# Mutational analysis of a nanobody directed at a thioesterase domain-containing protein

The starting design is a 112-residue nanobody (VHH) modelled against a largely β-stranded patch of a thioesterase domain-containing protein.

Target sequence: MFIASYISQAETALSNFWRTRPLVDDEPIYIARKASCSLHRPLRYDDLARFSVSVNKIGGKSIGFVVAVETGNELAAEVEILWLAVRGDEHDPAPLPEDTRDWLYKYLA

Starting nanobody: EVQLVESGGGLVQAGGSLRLSCVASGIDISDDIMAWYRQPPGNERDWVATIDPLGTNAADSVKGRFTVSRDNAKNTLYLQMNSLEPEDTATYYCWDDEPDIWGQGTLVTVSS

Co-folded model of the target and the binder:
Amino acid sequence: MFIASYISQAETALSNFWRTRPLVDDEPIYIARKASCSLHRPLRYDDLARFSVSVNKIGGKSIGFVVAVETGNELAAEVEILWLAVRGDEHDPAPLPEDTRDWLYKYLA
Amino acid sequence: EVQLVESGGGLVQAGGSLRLSCVASGIDISDDIMAWYRQPPGNERDWVATIDPLGTNAADSVKGRFTVSRDNAKNTLYLQMNSLEPEDTATYYCWDDEPDIWGQGTLVTVSS
């Protein structure tokens, strides 16, 4: 079960990455809208995999992430995750906070 | 040059219908997050409806009356507006998330 496992572990890595962002007042909610996985080579059961997060899209109201999955310094998989920023009970799209946008640019690939 | 151009606005009586178009040039909108917004006279710009790769969503005030759709072959976003009410009177704007651009707007006036 490679695809679902890659996506699940990539989301964990993304969650850990996201916790390191600067605090902002009145932050929007982020909802995942799309995830896709590109498989370059299979991981074996006992392979040590390293998950690293970068940003591939900074939209007006969305963020695209790439989580690279590497073993032995070779790329095994990439997981792309798209988040939409929203507010309120209706989840209307909301602009990215300025400090969040500035921080994200540090990781833009 | 990247542009969004709205059209289809005009004067309509309450209960009527209009279809707005937003033609994109210089970008391919097929998988983009896009939305319609509206600005009532003398008020802030309000969200109306969004389309993204998974589907669509609309504000509660227009849900069931307004439908957003996209024709990828024509690189065009649509807003079908039915059962129009005077409170729907506004300038309607098309927005594309990446590269975060707006159209110039099209005026919709709904008379009682």

Residues are numbered sequentially along each chain, without an antibody numbering scheme. In CDR3, Asp97 forms a salt bridge with target Lys57 and hydrogen bonds with the target's Gly60–Ser62 segment, while Trp95 rests against target Lys61. In CDR2, Asp52 pairs with target Arg33, and Asn57 and Asp60 hydrogen-bond to target Glu90. Ile33 of CDR1 meets target Leu84, and framework Trp47 covers target Asp92 and Pro93.

All structures and effects on binding described here come from computation, and none has been measured. Each trial mutates the reference, meaning the best design so far, and is compared with it.

## 1. Asp100Met

Asp100Met, in CDR3, scores below the starting design. The aspartate lies against target Gly60, whereas the methionine variant cannot be placed reliably. A hydrophobic side chain may be ill suited to this loop, which also carries target Lys61.

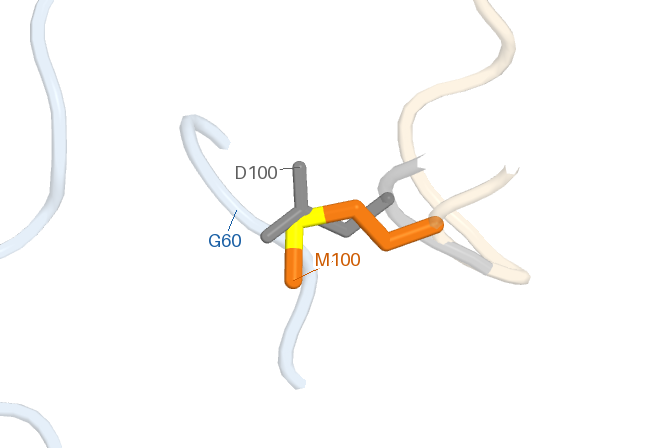
Asp100Met beside target Gly60, with the old side chain in gray, the new one in orange and target residues in blue. Here and below, any dashes link polar atoms that lie close in one sampled model; the description keeps to bonds found in a majority of the models.

## 2. Leu54Ala

With Leu54Ala in CDR2, the modelled interface improves greatly, and the variant becomes the reference. Alanine keeps the leucine's contact with target Arg33, and binder Ile33 now reaches target Leu82. The smaller side chain plausibly lets the nanobody settle closer to the strands.

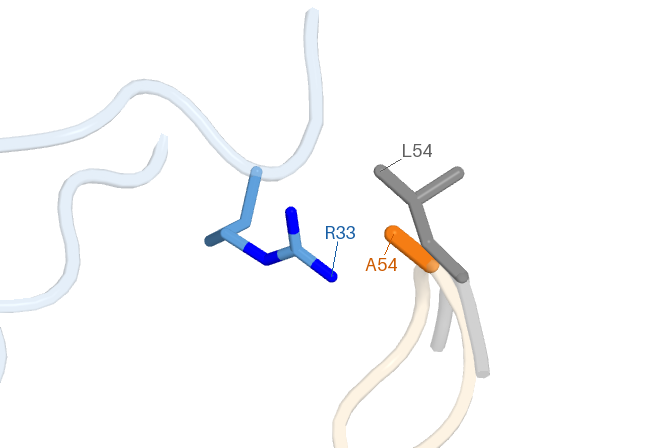
Leu54Ala beside target Arg33.

## 3. Pro53Ser

The neighbouring mutation Pro53Ser scores below the reference. Proline sits against target Lys34 and Leu82, while serine only grazes Lys34. Losing the ring's nonpolar contact, and perhaps its restraint on CDR2, is the likely cost here.

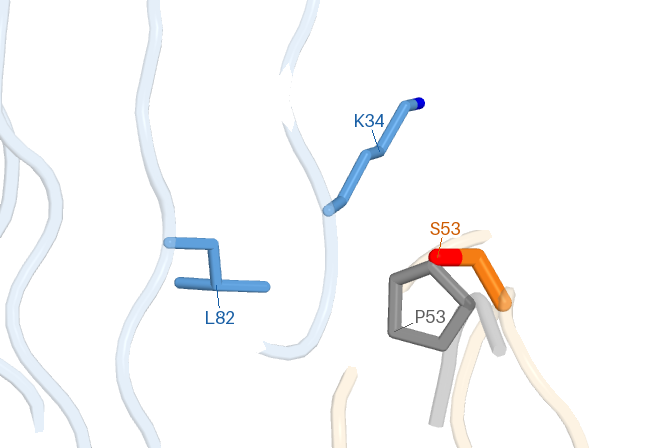
Pro53Ser with target Lys34 and Leu82.

## 4. Asp100Glu

Asp100Glu leaves the score essentially unchanged and is not carried forward. Glutamate maintains the contact with target Gly60, and binder Glu98 gains one with target Gly59. Set beside the methionine result, this suggests that charge matters more than length at this position.

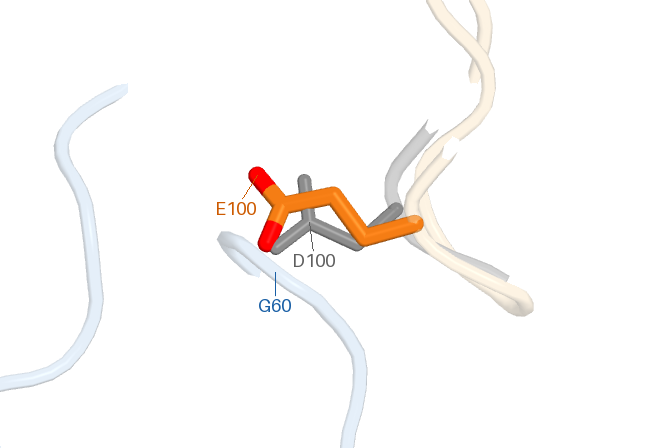
Asp100Glu beside target Gly60.

## 5. Ala54Glu

The modelled interface deteriorates with Ala54Glu. Glutamate touches target Lys34 as well as Arg33, but forms a salt bridge with neither, and binder Pro53 loses its own contact with Lys34. The longer side chain appears to displace a neighbour.

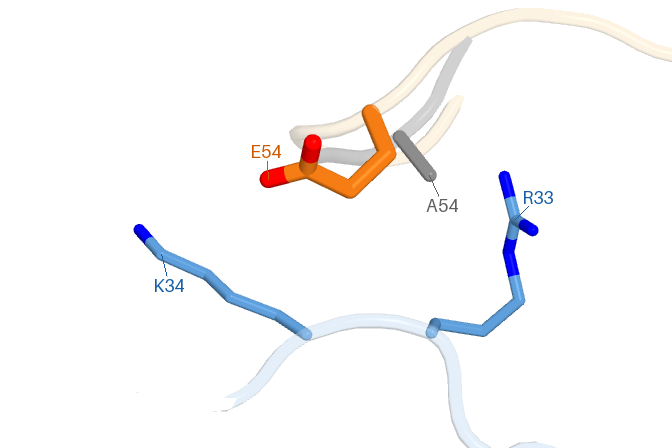
Ala54Glu with target Arg33 and Lys34.

## 6. Pro53Arg, Asp97Glu and Glu98Asn

Together, Pro53Arg, Asp97Glu and Glu98Asn score far below the reference. No dependable binding arrangement emerges to replace the contacts of Pro53, the hydrogen bonds of Asp97 or the packing of Glu98 against target Lys57. Arginine could be repelled by target Lys34, and glutamate could overshoot the aspartate's partners, but these effects cannot be separated.

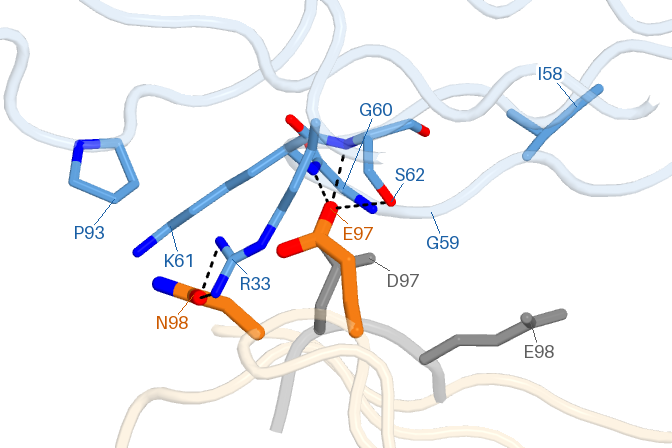
Asp97Glu and Glu98Asn with target Arg33, Ile58 to Ser62 and Pro93.

## 7. Glu98Gly

Glu98Gly, in CDR3, scores below the reference. Where glutamate lies along target Lys57, glycine merely brushes Lys57 and Gly59, and binder Asp97 loses its salt bridge to the lysine. Reduced packing and a more flexible loop may both contribute.

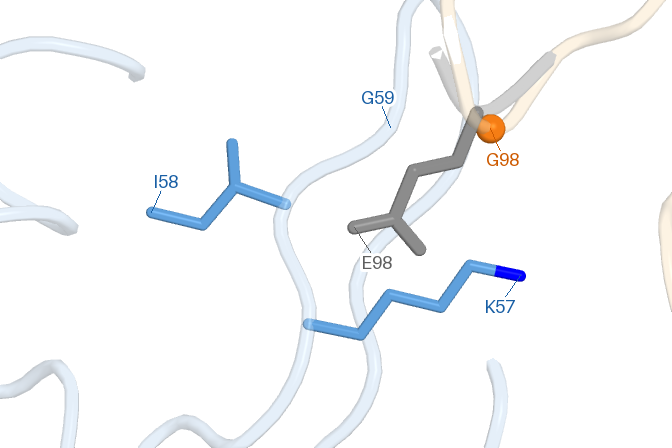
Glu98Gly with target Lys57, Ile58 and Gly59.

## 8. Thr50Phe

Thr50Phe, in CDR2, makes the modelled interface deteriorate sharply. The ring retains threonine's contact with target Pro93 and adds target Leu84. However, binder Asn57 loses its hydrogen bond to the target Glu90 backbone, as does Asp97 to the target Ser62 backbone. The extra bulk probably wedges the surfaces apart.

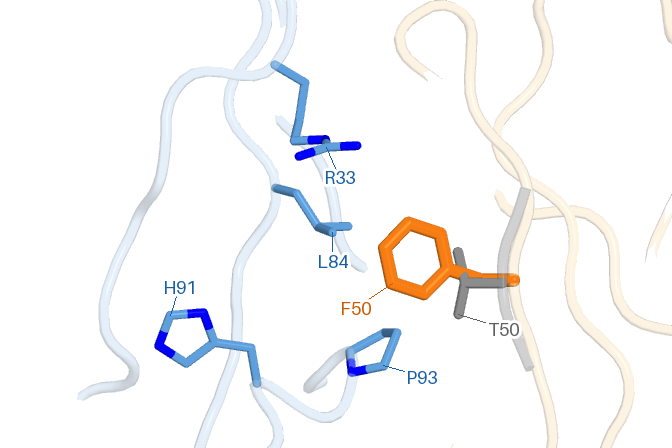
Thr50Phe with target Arg33, Leu84, His91 and Pro93.

## 9. Pro53Trp, Ala54Thr and Ala59Lys

The CDR2 combination of Pro53Trp, Ala54Thr and Ala59Lys scores far below the reference. Each residue gains something: tryptophan adds target Arg33 to the proline's contacts, threonine hydrogen-bonds to that arginine, and lysine turns a marginal contact with target Glu90 into a salt bridge.

Elsewhere, binder Ile33 leaves target Leu82, Thr50 leaves target Pro93, and the Asn57 hydrogen bond breaks. Binder Asp46 also approaches the like-charged target Asp92. The nanobody seems to shift as a whole, though no single mutation can be blamed.

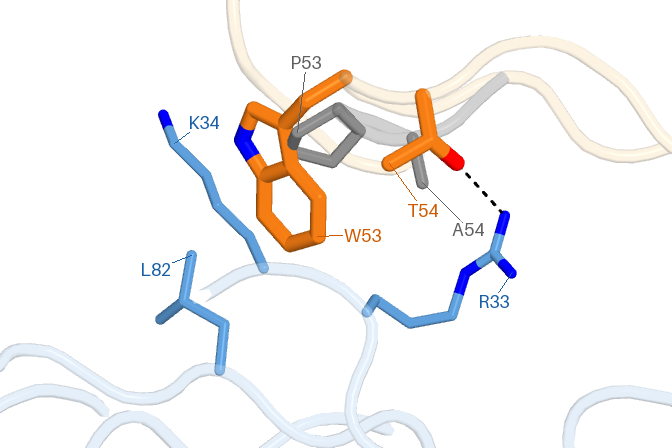
Pro53Trp and Ala54Thr with target Arg33, Lys34 and Leu82.

## 10. Gly55Leu

Under Gly55Leu, also in CDR2, the modelled interface deteriorates. Leucine presses against target Arg33, which glycine hardly reaches, but binder Ala54 loses that contact and Asn57 again loses its hydrogen bond. The turn may need glycine's small size or backbone freedom.

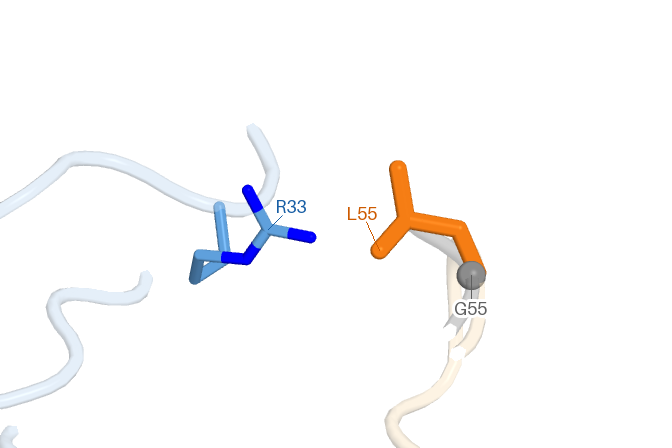
Gly55Leu beside target Arg33.

## 11. Ile33Thr

Ile33Thr, in CDR1, scores far below the reference. Isoleucine nestles against target Leu82 and Leu84, whereas the smaller, polar threonine only skims these and target Lys57 and Ser62. Binder Thr50, Pro53 and Asn57 also lose interactions, suggesting that this hydrophobic contact helps position CDR2.

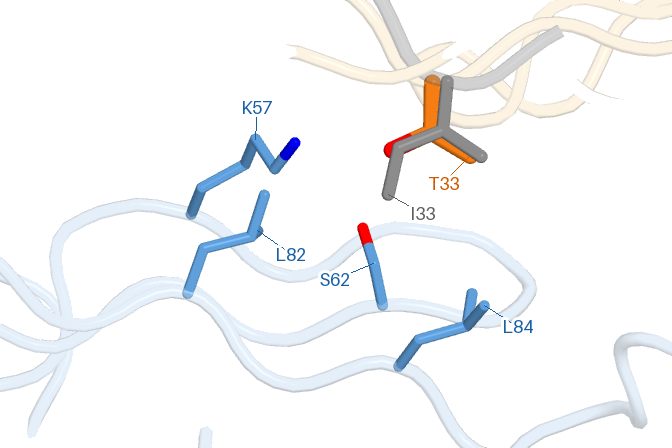
Ile33Thr with target Lys57, Ser62, Leu82 and Leu84.

## 12. Ala54Asp

The modelled interface deteriorates markedly with Ala54Asp. Aspartate keeps the alanine's contact with target Arg33 and adds a salt bridge, so the contacts do not explain the result. Alanine has now outscored leucine, glutamate and aspartate, consistent with a site that prefers a small, uncharged residue.

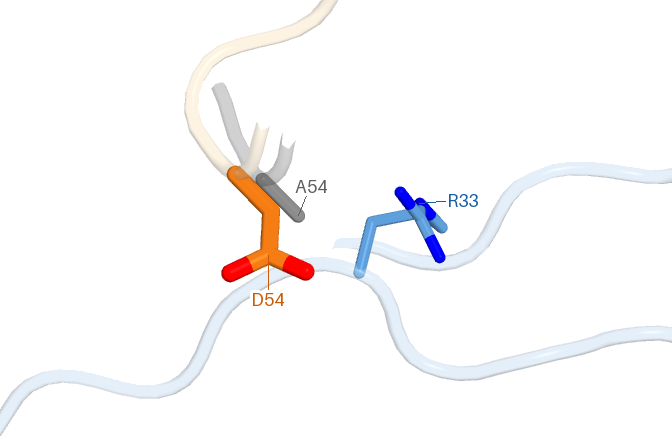
Ala54Asp beside target Arg33.

## 13. Ala54Leu, Glu98Arg and Pro99Tyr

A variant carrying Ala54Leu, Glu98Arg and Pro99Tyr scores far below the reference. Leucine still meets target Arg33, arginine gives up the glutamate's contact with target Lys57, and position 99 engages the target neither before nor after. Restoring leucine reverses the large gain of trial 2 and might alone account for the drop, leaving the effect of the CDR3 mutations uncertain.

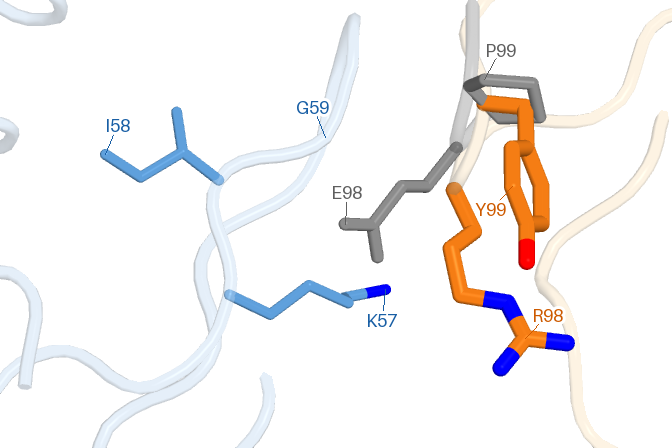
Glu98Arg and Pro99Tyr with target Lys57, Ile58 and Gly59.

## 14. Glu98Pro

Glu98Pro scores above the reference and replaces it. Proline preserves the contact with target Lys57, binder Asp31 gains a salt bridge to target Lys34, and Trp95 reaches target Pro93 as Thr50 leaves it. Asp97 loses its salt bridge to Lys57 and its backbone-to-backbone hydrogen bond with target Gly60.

Because glycine and proline both sacrifice that salt bridge, its loss cannot explain their opposite outcomes. Proline's retained packing and stiffer backbone are more plausible reasons.

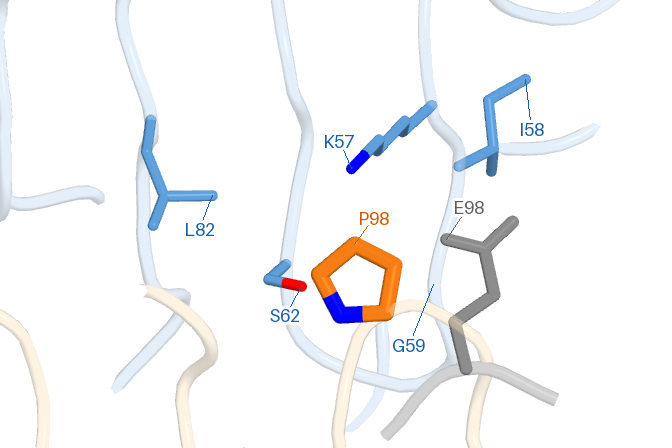
Glu98Pro with target Lys57, Ile58, Gly59, Ser62 and Leu82.

## 15. Pro53Ser, Ala59Lys and Asp100Glu

With Pro53Ser, Ala59Lys and Asp100Glu, the modelled interface improves, and all three enter the reference. Serine again trades the proline's packing for a faint contact with target Lys34, and lysine only grazes target Glu90 and Asp92. Glutamate stays against target Gly60 and now forms a salt bridge with target Lys61. Binder Pro98 gains target Leu82, while Trp95 loses target Pro93.

The salt bridge may help, but no mutation is isolated here. Alone on an earlier reference, Pro53Ser scored lower and Asp100Glu was neutral, so their effects seem to depend on context.

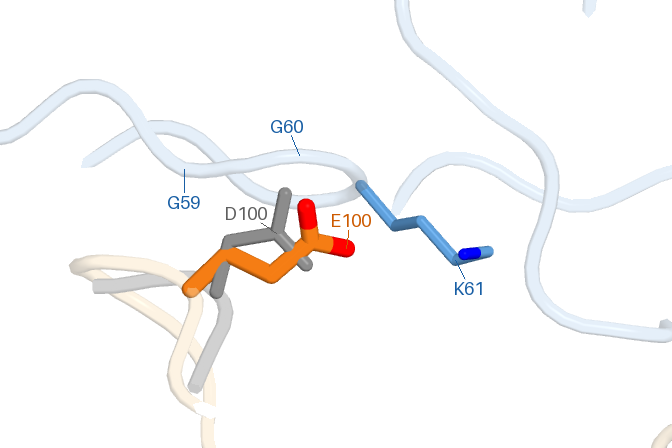
Asp100Glu with target Gly59, Gly60 and Lys61.

## 16. Asp97Lys

Asp97Lys scores far below the reference. Aspartate lies against target Gly59 and hydrogen-bonds to the backbone of target Gly60, Lys61 and Ser62, as well as to the serine side chain. The lysine variant has no reliable placement. Its long, positive side chain cannot accept hydrogen bonds and would probably be repelled by the nearby target lysines.

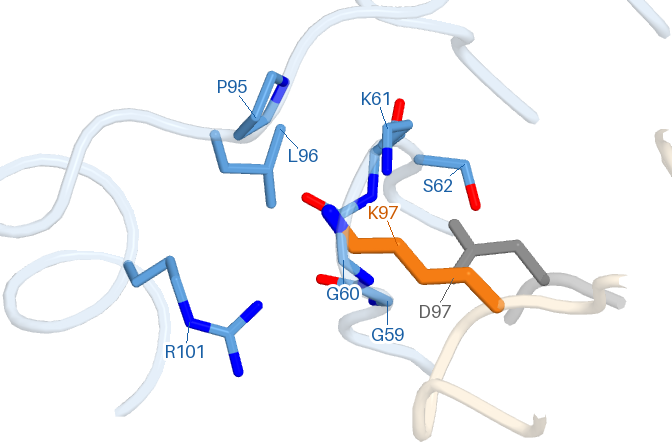
Asp97Lys, laid onto the earlier design's pose, with target Gly59 to Ser62, Pro95, Leu96 and Arg101.

## 17. Asp31Val, Asp52Thr and Asn57Phe

The modelled interface deteriorates severely with Asp31Val, Asp52Thr and Asn57Phe. Valine exchanges the salt bridge to target Lys34 for slight contacts with Lys34 and Leu82. Threonine still touches target Arg33 but cannot pair with its charge, and phenylalanine lies against Arg33 in place of hydrogen-bonding to target Glu90. Nonpolar contact appears a poor substitute for these polar interactions, although their individual contributions are unresolved.

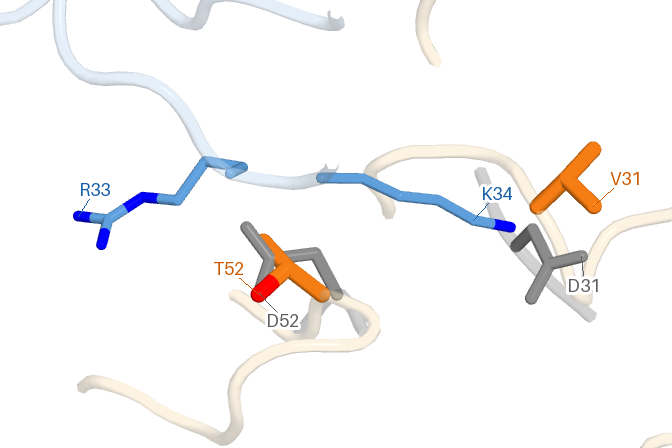
Asp31Val and Asp52Thr with target Arg33 and Lys34.

## The best design and what the target favors

The best design is that of trial 15, carrying Pro53Ser, Leu54Ala, Ala59Lys, Glu98Pro and Asp100Glu. It scores far above the starting design, and its interface is predicted with confidence.

Final nanobody: EVQLVESGGGLVQAGGSLRLSCVASGIDISDDIMAWYRQPPGNERDWVATIDSAGTNAKDSVKGRFTVSRDNAKNTLYLQMNSLEPEDTATYYCWDDPPEIWGQGTLVTVSS

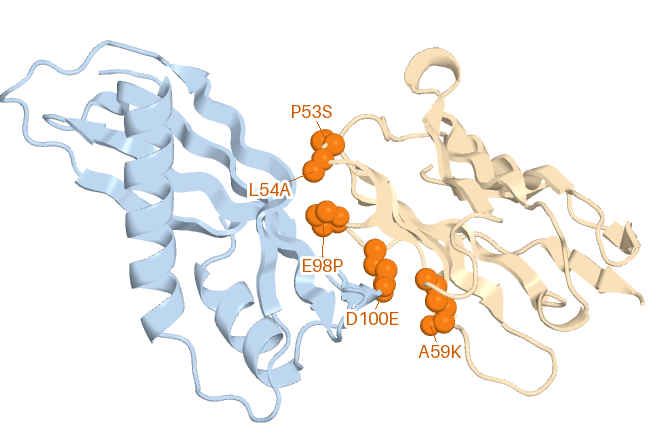
The final complex, with the target in pale blue, the nanobody in pale orange and side chains that differ from the start as orange spheres.

The predictions favor a hydrophobic centre bordered by well-placed acidic residues. Binder Ile33 covers target Leu82 and Leu84, and Asp97 supplies a short hydrogen-bond acceptor for the target's Gly60–Ser62 segment. Binder Asp31, Asp52 and Glu100 pair with target Lys34, Arg33 and Lys61, respectively, although the first two were changed only in combination. Binder Asn57 and Asp60 hydrogen-bond to target Glu90, while Trp47 and Trp95 provide aromatic contacts that no trial tested.

The models also prefer a small, uncharged residue at binder position 54, glycine at 55 and a rigid proline at 98 against target Lys57. They disfavor bulk at 50, a small polar residue at 33, positive charge at 97, methionine at 100 and acids at 54. An added contact or salt bridge does not by itself improve predicted binding, particularly when it displaces interactions already in place.